A nanobody against a Pseudomonas DUF1090 domain-containing protein

The target is a DUF1090 domain-containing protein from Pseudomonas, with the sequence: MGGYANAQQGDTCEEQRAAIMNKIEHASAEGNTHKQSGLETALSYVNRYCSDRVSDKHEDRISRAESEVELRSNQLDAAIETDSPVLIKKYHAKLELALRKLEIAHGSTGQ

The starting nanobody, numbered sequentially along its chain, is: QVQLQESGGGLVQPGGSLRLSCAASGTIKRVNIMGWYRQAPGKERELVASIINDILTIYAESVEGRFTISRDNVKNTLYLQMNSLKPEDTAMYYCRDMRSGSWGQGTQVTVSS

Computed backbone of the complex, before any changes:
């Protein structure tokens, strides 16, 4: 996919967006509205492609892991508040696992 | 409401060591989770190490055995001891309070010959 930007050279989505945005700026400065409109369409395509394939999947995993960390933190807070050794051990273990999942989510690139 | 201030970054040769600090102030929850993240040029920010209170630690595979996270609960200060540094450890390092979501400003670590 990547038909409007050259992804073969290892460019990230951020680099591809920056390259097109620079070209838009030059076209705008030249008053070339046809070229600017075409470049804005290309930017829209790159943003959608990158969001659909890399950013959504990767960011979704991170977001879900962060939500789980907060859930398990709240459960452990409640277990400590009730002074329940069984629940403290349980939710401490679940929080540890949630943090490991978060670390793994950050390490995956989803290229 | 948590405020974070990092320090200790710098330029170091491969194999060297650095110790990062992060002073935290404001409302600290009983279950406290702090983390060190890093962002290398052209890469997304990644979680490098985290700690629950001052006891349970979790590390990214790439730094395990070389980095040590620790926390002084009295001073509310988070530390990252970085040993055996490699060029791929070059990044902006950020402290985060993972309960509030607050970030520090970052401190640059550069590992270069």
């Amino acid at each position: 996919m990547g038909g409007y930007a050259n992804a073969q050279q290892g460019d990230t989505c951020e680099e591809q967006r920056a390259a097109i945005m620079n070209k838009i700026e030059h076209a705008s400065a030249e008053g070339n509205t046809h070229k600017q409109s075409g470049l804005e369409t290309a930017l829209s395509y790159v943003n959608r492609y990158c969001s659909d394939r890399v950013s959504d999947k990767h960011e979704d995993r991170i977001s879900r892991a962060e939500s789980e960390v907060e859930l398990r933190s709240n459960q452990l807070d409640a277990a400590i508040e009730t002074d329940s050794p069984v629940l403290i051990k349980k939710y401490h273990a679940k929080l540890e696992l949630a943090l490991r999942k978060l670390e793994i989510a950050h390490g995956s690139t989803g290229q | 409401q948590v405020q974070l201030q990092e320090s200790g970054g710098g330029l170091v040769q491969p194999g060297g060591s650095l110790r990062l600090s992060c002073a935290a102030s404001g409302t600290i929850k009983r279950v406290n989770i702090m983390g060190w993240y890093r962002q290398a040029p052209g890469k997304e920010r990644e979680l490098v190490a985290s700690i629950i209170n001052d006891i349970l630690t979790i590390y990214a595979e790439s730094v395990e055995g070389r980095f040590t996270i620790s926390r002084d609960n009295v001073k509310n200060t988070l530390y990252l001891q970085m040993n055996s540094l490699k060029p791929e450890d070059t990044a902006m390092y950020y402290c985060r309070d993972m309960r509030s979501g607050s970030w520090g400003q970052g401190t640059q670590v550069t590992v270069s010959s």

All structures and effects on binding described here are computed predictions rather than measurements.

When R30I is introduced into the starting design, predicted binding improves. Binder Arg30, in CDR1, rests against target Ile80; isoleucine keeps that contact and also reaches target Glu81. A compact nonpolar side chain probably suits Ile80 better than a long, charged one. This variant becomes the parent, the best design so far, on which further mutations are made.

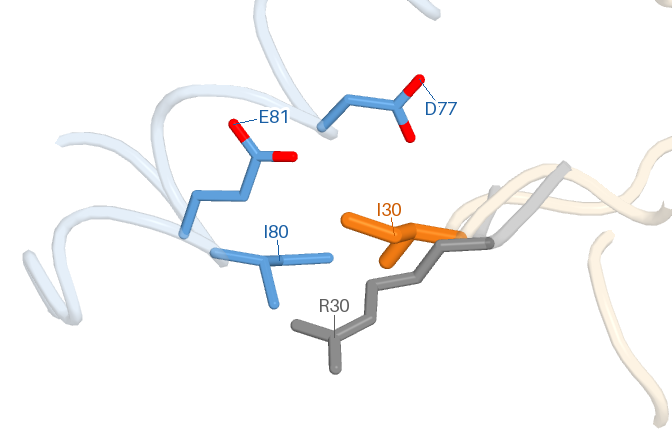
R30I near target Asp77, Ile80 and Glu81, with the old side chain gray, the new one orange and target residues blue. Throughout, dashed lines are the polar contacts of just the one model drawn; the text follows the consensus of the predictions, so the two can differ.

M98V, within CDR3, is predicted to disfavor binding strongly. Binder Met98 only grazes target Leu99 and Leu102, yet with valine the nanobody can no longer be placed reliably on the target. Such light contacts do not explain so large a loss. The parent keeps methionine.

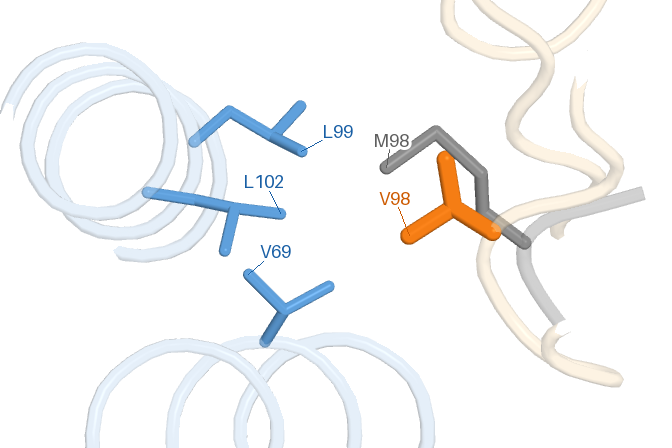
M98V with target Val69, Leu99 and Leu102.

The binder is changed by K29R, and no net effect on predicted binding follows. The CDR1 lysine brushes target Asp77, whereas arginine brushes target Glu70. Neither forms a salt bridge, which may be why the choice of positive side chain matters little. Lys29 stays.

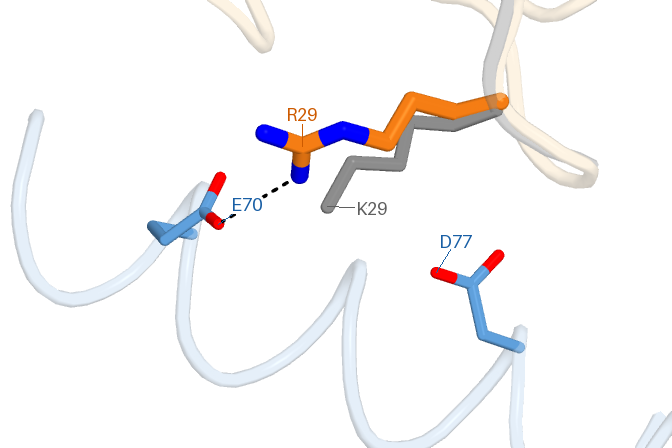
K29R with target Glu70 and Asp77.

When I30E+M98R is introduced into the parent, predicted binding is greatly weakened, and no dependable binding orientation emerges. Glutamate would put a negative charge beside target Ile80 and Glu81, while arginine would bring a positive one toward the nonpolar target Leu99 and Leu102. Either could be costly, but the trial does not separate them. Both are discarded.

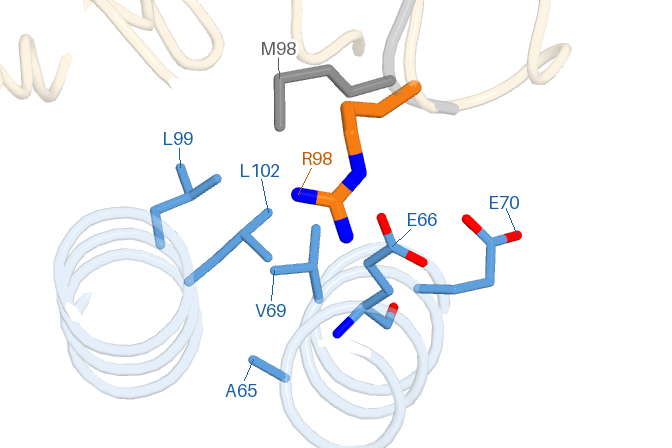
M98R laid onto the parent's pose, near target Glu66, Val69, Glu70, Leu99 and Leu102.

R96N, within CDR3, strongly disfavors modelled binding. Binder Arg96 forms a salt bridge with target Glu66, whereas the variant has no well-defined position on the target. Asparagine is shorter and neutral, so the result suggests that the reach and charge of arginine help anchor the complex. Arg96 is retained.

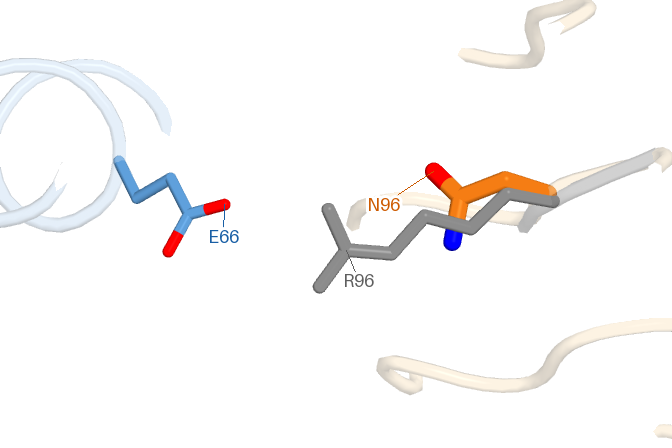
R96N laid onto the parent's pose, with target Glu66.

The binder is changed by V31L+I33A in CDR1, and a large predicted impairment follows. Binder Val31 lies against target Leu76 and Asp77, with a backbone hydrogen bond to Asp77, and binder Ile33 covers target Leu95 and Leu99. The variant cannot be placed with confidence. Leucine may crowd the first site, or alanine may leave the second underfilled. Neither is kept.

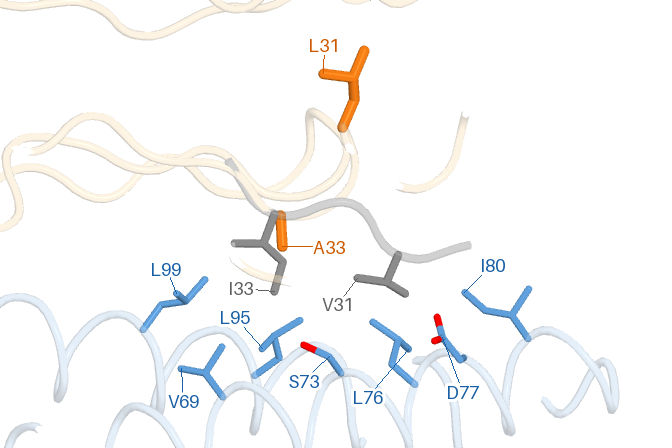
V31L+I33A laid onto the parent's pose, near target Leu76, Asp77, Leu95 and Leu99.

When V31I+R99T is introduced, binding is expected to be much weaker, and the bound arrangement becomes uncertain. Binder Arg99, in CDR3, forms salt bridges with target Glu70 and Asp77, leans on Ser73 and hydrogen-bonds to Asn74. Threonine has neither the charge nor the length to reproduce this network, although the extra bulk at binder position 31 may also contribute. The parent stands.

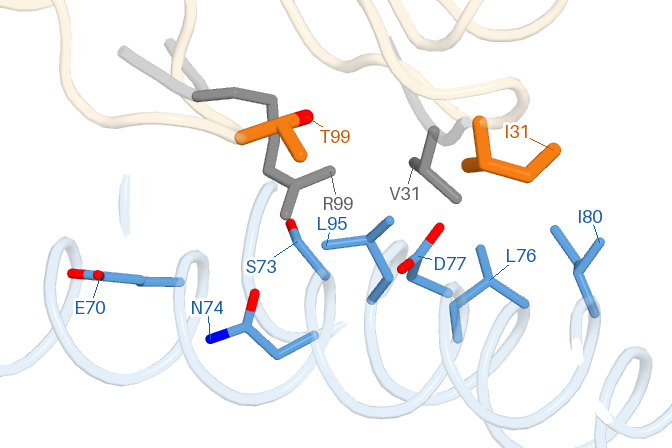
V31I+R99T near target Glu70, Ser73, Asn74, Leu76 and Asp77.

S50R+I52R, within CDR2, heavily disfavors predicted binding. Binder Ser50 lies at the edge of target Leu99, and binder Ile52 sits on target Leu95 and Leu99. With the arginines, no reliable complex is found. Large charged groups are plausibly hard to accommodate against these leucines, though the loss cannot be assigned to either mutation. The pair is dropped.

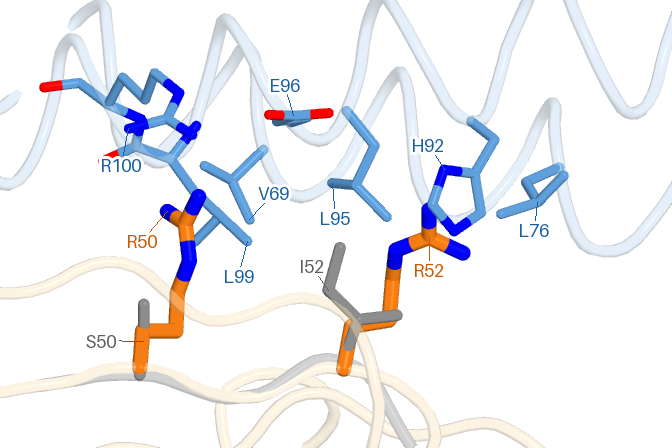
S50R+I52R laid onto the parent's pose, near target Leu95, Glu96, Leu99 and Arg100.

The binder is changed by R99K, and what follows is a severe impairment of computed binding. The nanobody adopts a different pose, in which lysine pairs with target Asp77 and hydrogen-bonds to Ser73 but lacks the links to Glu70 and Asn74. Positive charge alone thus seems insufficient. The broad guanidinium group of arginine can span partners that the compact amino group of lysine may not. Arg99 remains.

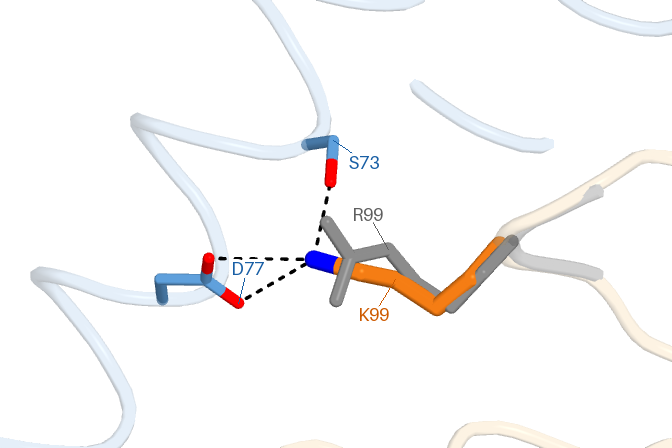
R99K with target Ser73 and Asp77, the parent laid onto the new pose.

When I33V is introduced into CDR1, predicted binding improves. Isoleucine contacts target Leu95 and Leu99, while valine keeps only Leu99, but binder Met98 now settles against Leu99 as well. Removing a methyl group may let the neighboring side chains fit more closely while keeping the site nonpolar. This variant is the new parent.

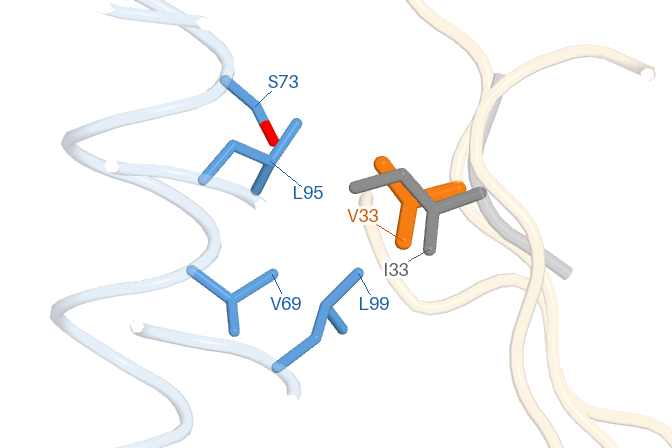
I33V with target Val69, Ser73, Leu95 and Leu99.

V31I, within CDR1, disfavors predicted binding. Valine's packing against target Leu76 and Asp77 and its backbone hydrogen bond to Asp77 both disappear, and isoleucine finds no lasting contact in their place. The site appears to have little room for even an added methyl group. The parent keeps Val31.

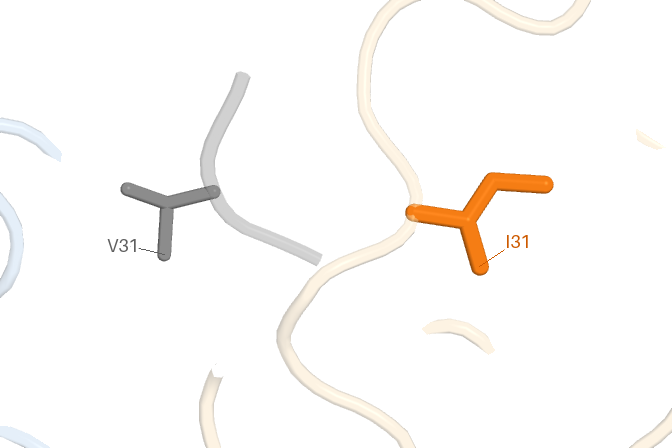
V31I with the parent laid onto the new pose and no target residue close enough to be drawn.

The binder is changed by V31I+M98V, and predicted binding is greatly impaired. In the parent, Val31 holds target Leu76 and Asp77 and Met98 rests on target Leu99; the variant has no trustworthy placement. The loss exceeds that from V31I alone, which suggests a contribution from M98V. Neither is carried forward.

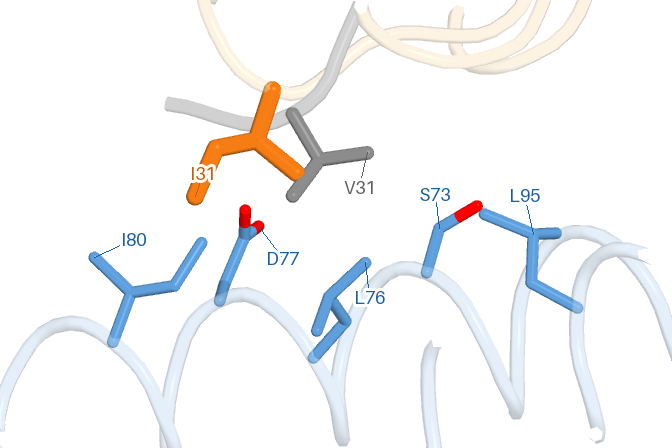
V31I from the double mutant laid onto the parent's pose, near target Leu76, Asp77 and Ile80.

When M98V alone is introduced into the current parent, modelled binding is greatly weakened. Methionine's contact with target Leu99 gives way to an ill-defined complex, so valine is poorly tolerated with either isoleucine or valine at binder position 33. A short, branched side chain may lack the necessary reach or alter the shape of CDR3. Met98 stays.

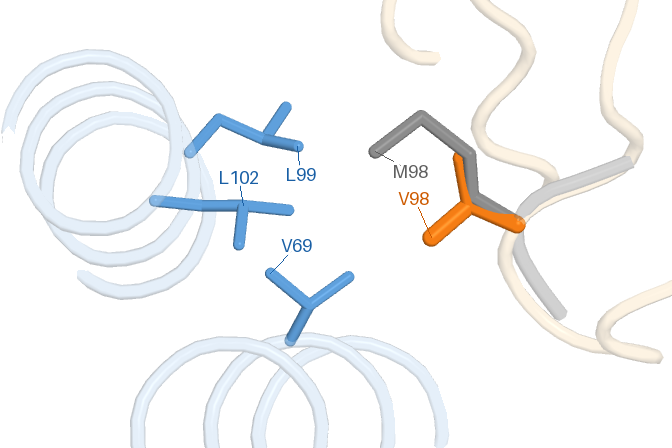
M98V laid onto the parent's pose, with target Val69, Leu99 and Leu102.

S50G+L56F, within CDR2, favors predicted binding. Binder position 50 only skims target Leu99 before and after. Binder Leu56 contacts target His92 and Glu96, whereas Phe56 contacts Glu96 and Leu99. Nearby, binder Val33 gains target Leu95, binder Ile52 gains target Glu96, and binder Ile58 trades target Glu96 for Glu103, which binder Ala60 releases. The aromatic ring may cover the helix better, or glycine may make room for the repacking; neither can be credited alone. Both enter the parent.

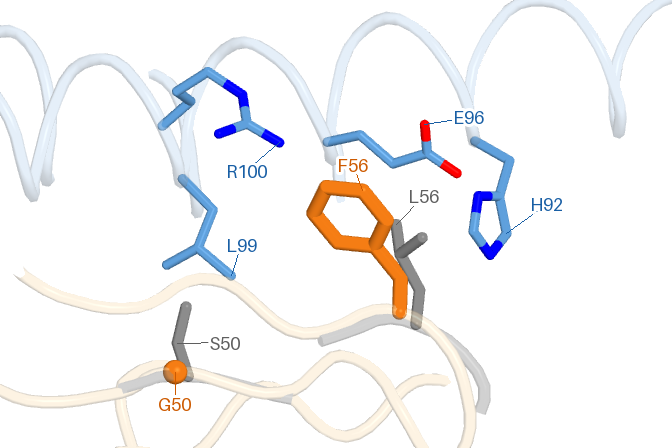
S50G+L56F with target His92, Glu96, Leu99 and Arg100.

The binder is changed by R99F, and a large loss of predicted binding follows, with no clear bound orientation. Phenylalanine offers bulk and a flat surface, but cannot replace arginine's salt bridges to target Glu70 and Asp77 or its hydrogen bond to Asn74. Together with the lysine result, this suggests that the site needs both charge and hydrogen-bonding geometry. Arg99 is kept.

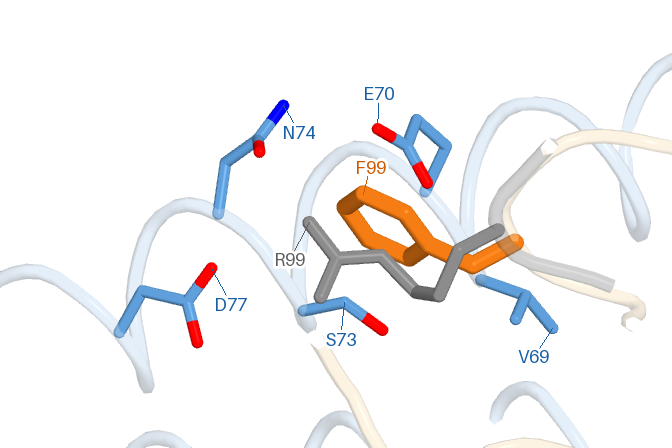
R99F laid onto the parent's pose, near target Glu70, Ser73, Asn74 and Asp77.

When I58L is introduced into CDR2, predicted binding is essentially unchanged. Both isomers lie against target Leu99 and Glu103. Leucine also reaches target Arg100, but binder Phe56 loses its contact with Leu99, and these changes may offset each other. The parent retains Ile58.

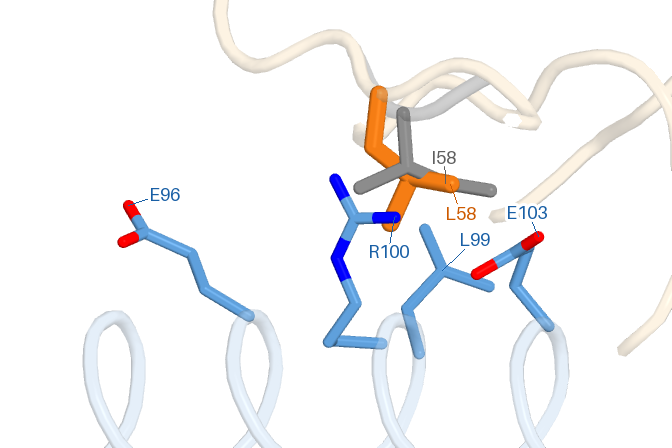
I58L with target Glu96, Leu99, Arg100 and Glu103.

V31N, within CDR1, strongly disfavors computed binding. Asparagine scarcely meets target Asp77, and valine's packing and backbone hydrogen bond are gone. Binder Asn32 gains hydrogen bonds to target Ser73 and Asp77, but binder Ile30 leaves target Ile80 and Glu81, and binder Arg99 loses its salt bridge to target Glu70. The new polar contacts apparently fail to repay these losses, suggesting that valine helps position its neighbors. The mutation is discarded.

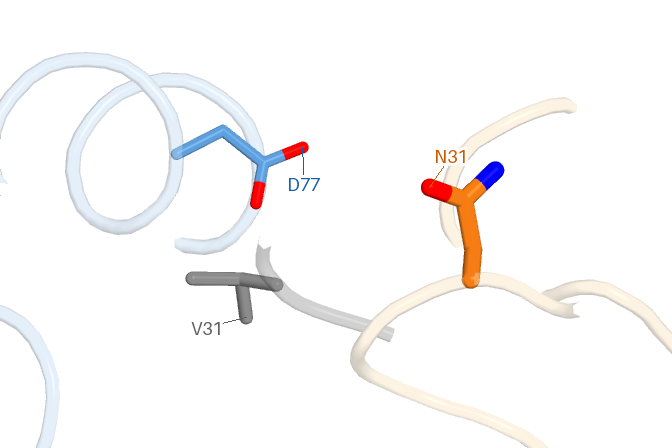
V31N with target Asp77, the parent laid onto the new pose.

The binder is changed by F56L+R99T, and predicted binding is severely impaired, leaving no credible placement. F56L removes the ring that lies on target Glu96 and Leu99, and R99T removes the charge that pairs with target Glu70 and Asp77. Earlier parents tolerate Leu56, so the arginine is the likelier cause, though this trial does not isolate it. The parent is unchanged.

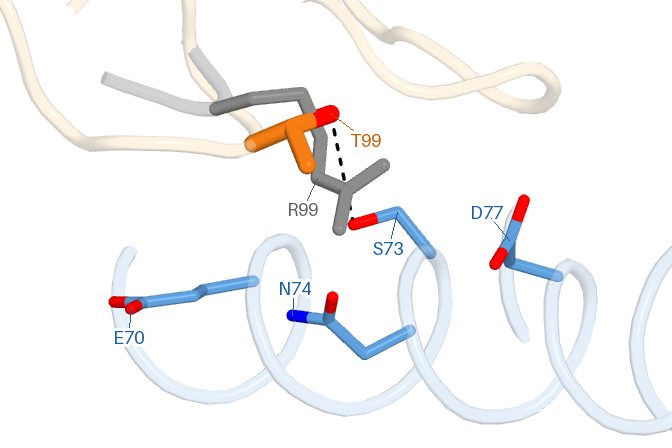
R99T with target Glu70, Ser73, Asn74 and Asp77.

The best design carries R30I+I33V+S50G+L56F. It has a confidently modelled interface and is predicted to bind far better than the starting nanobody. Its sequence is: QVQLQESGGGLVQPGGSLRLSCAASGTIKIVNVMGWYRQAPGKERELVAGIINDIFTIYAESVEGRFTISRDNVKNTLYLQMNSLKPEDTAMYYCRDMRSGSWGQGTQVTVSS

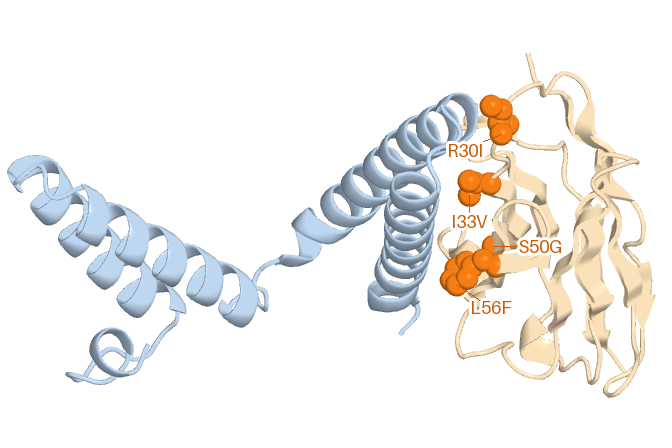
The final complex, with the target pale blue, the binder pale orange and the side chains that differ from the start as orange spheres.

The predictions favor a binder that meets this helical surface with charged anchors beside closely fitted nonpolar side chains. The anchors are binder Arg96, paired with target Glu66, and binder Arg99, spanning target Glu70, Ser73, Asn74 and Asp77. In CDR1, the preferred residues are Ile30 against target Ile80 and Glu81, Val31 against target Leu76 and Asp77, and Val33 against target Val69 and Leu95.

Around target Leu99, the predictions favor a nonpolar cluster of binder Ile52, Phe56, Met98 and either isoleucine or leucine at position 58, with Phe56 tested only alongside Gly50. The framework adds contacts whose importance is untested: binder Tyr37 with target His106, binder Glu44 with target His58, and binder Leu47 with target Leu102, Glu103 and His106.

The predictions argue against replacing either anchoring arginine, even with lysine at position 99, against enlarging Val31 or making it polar, and against shortening Met98 to valine. Paired mutations suggest, less firmly, that charged side chains are best kept away from the target's leucine patch.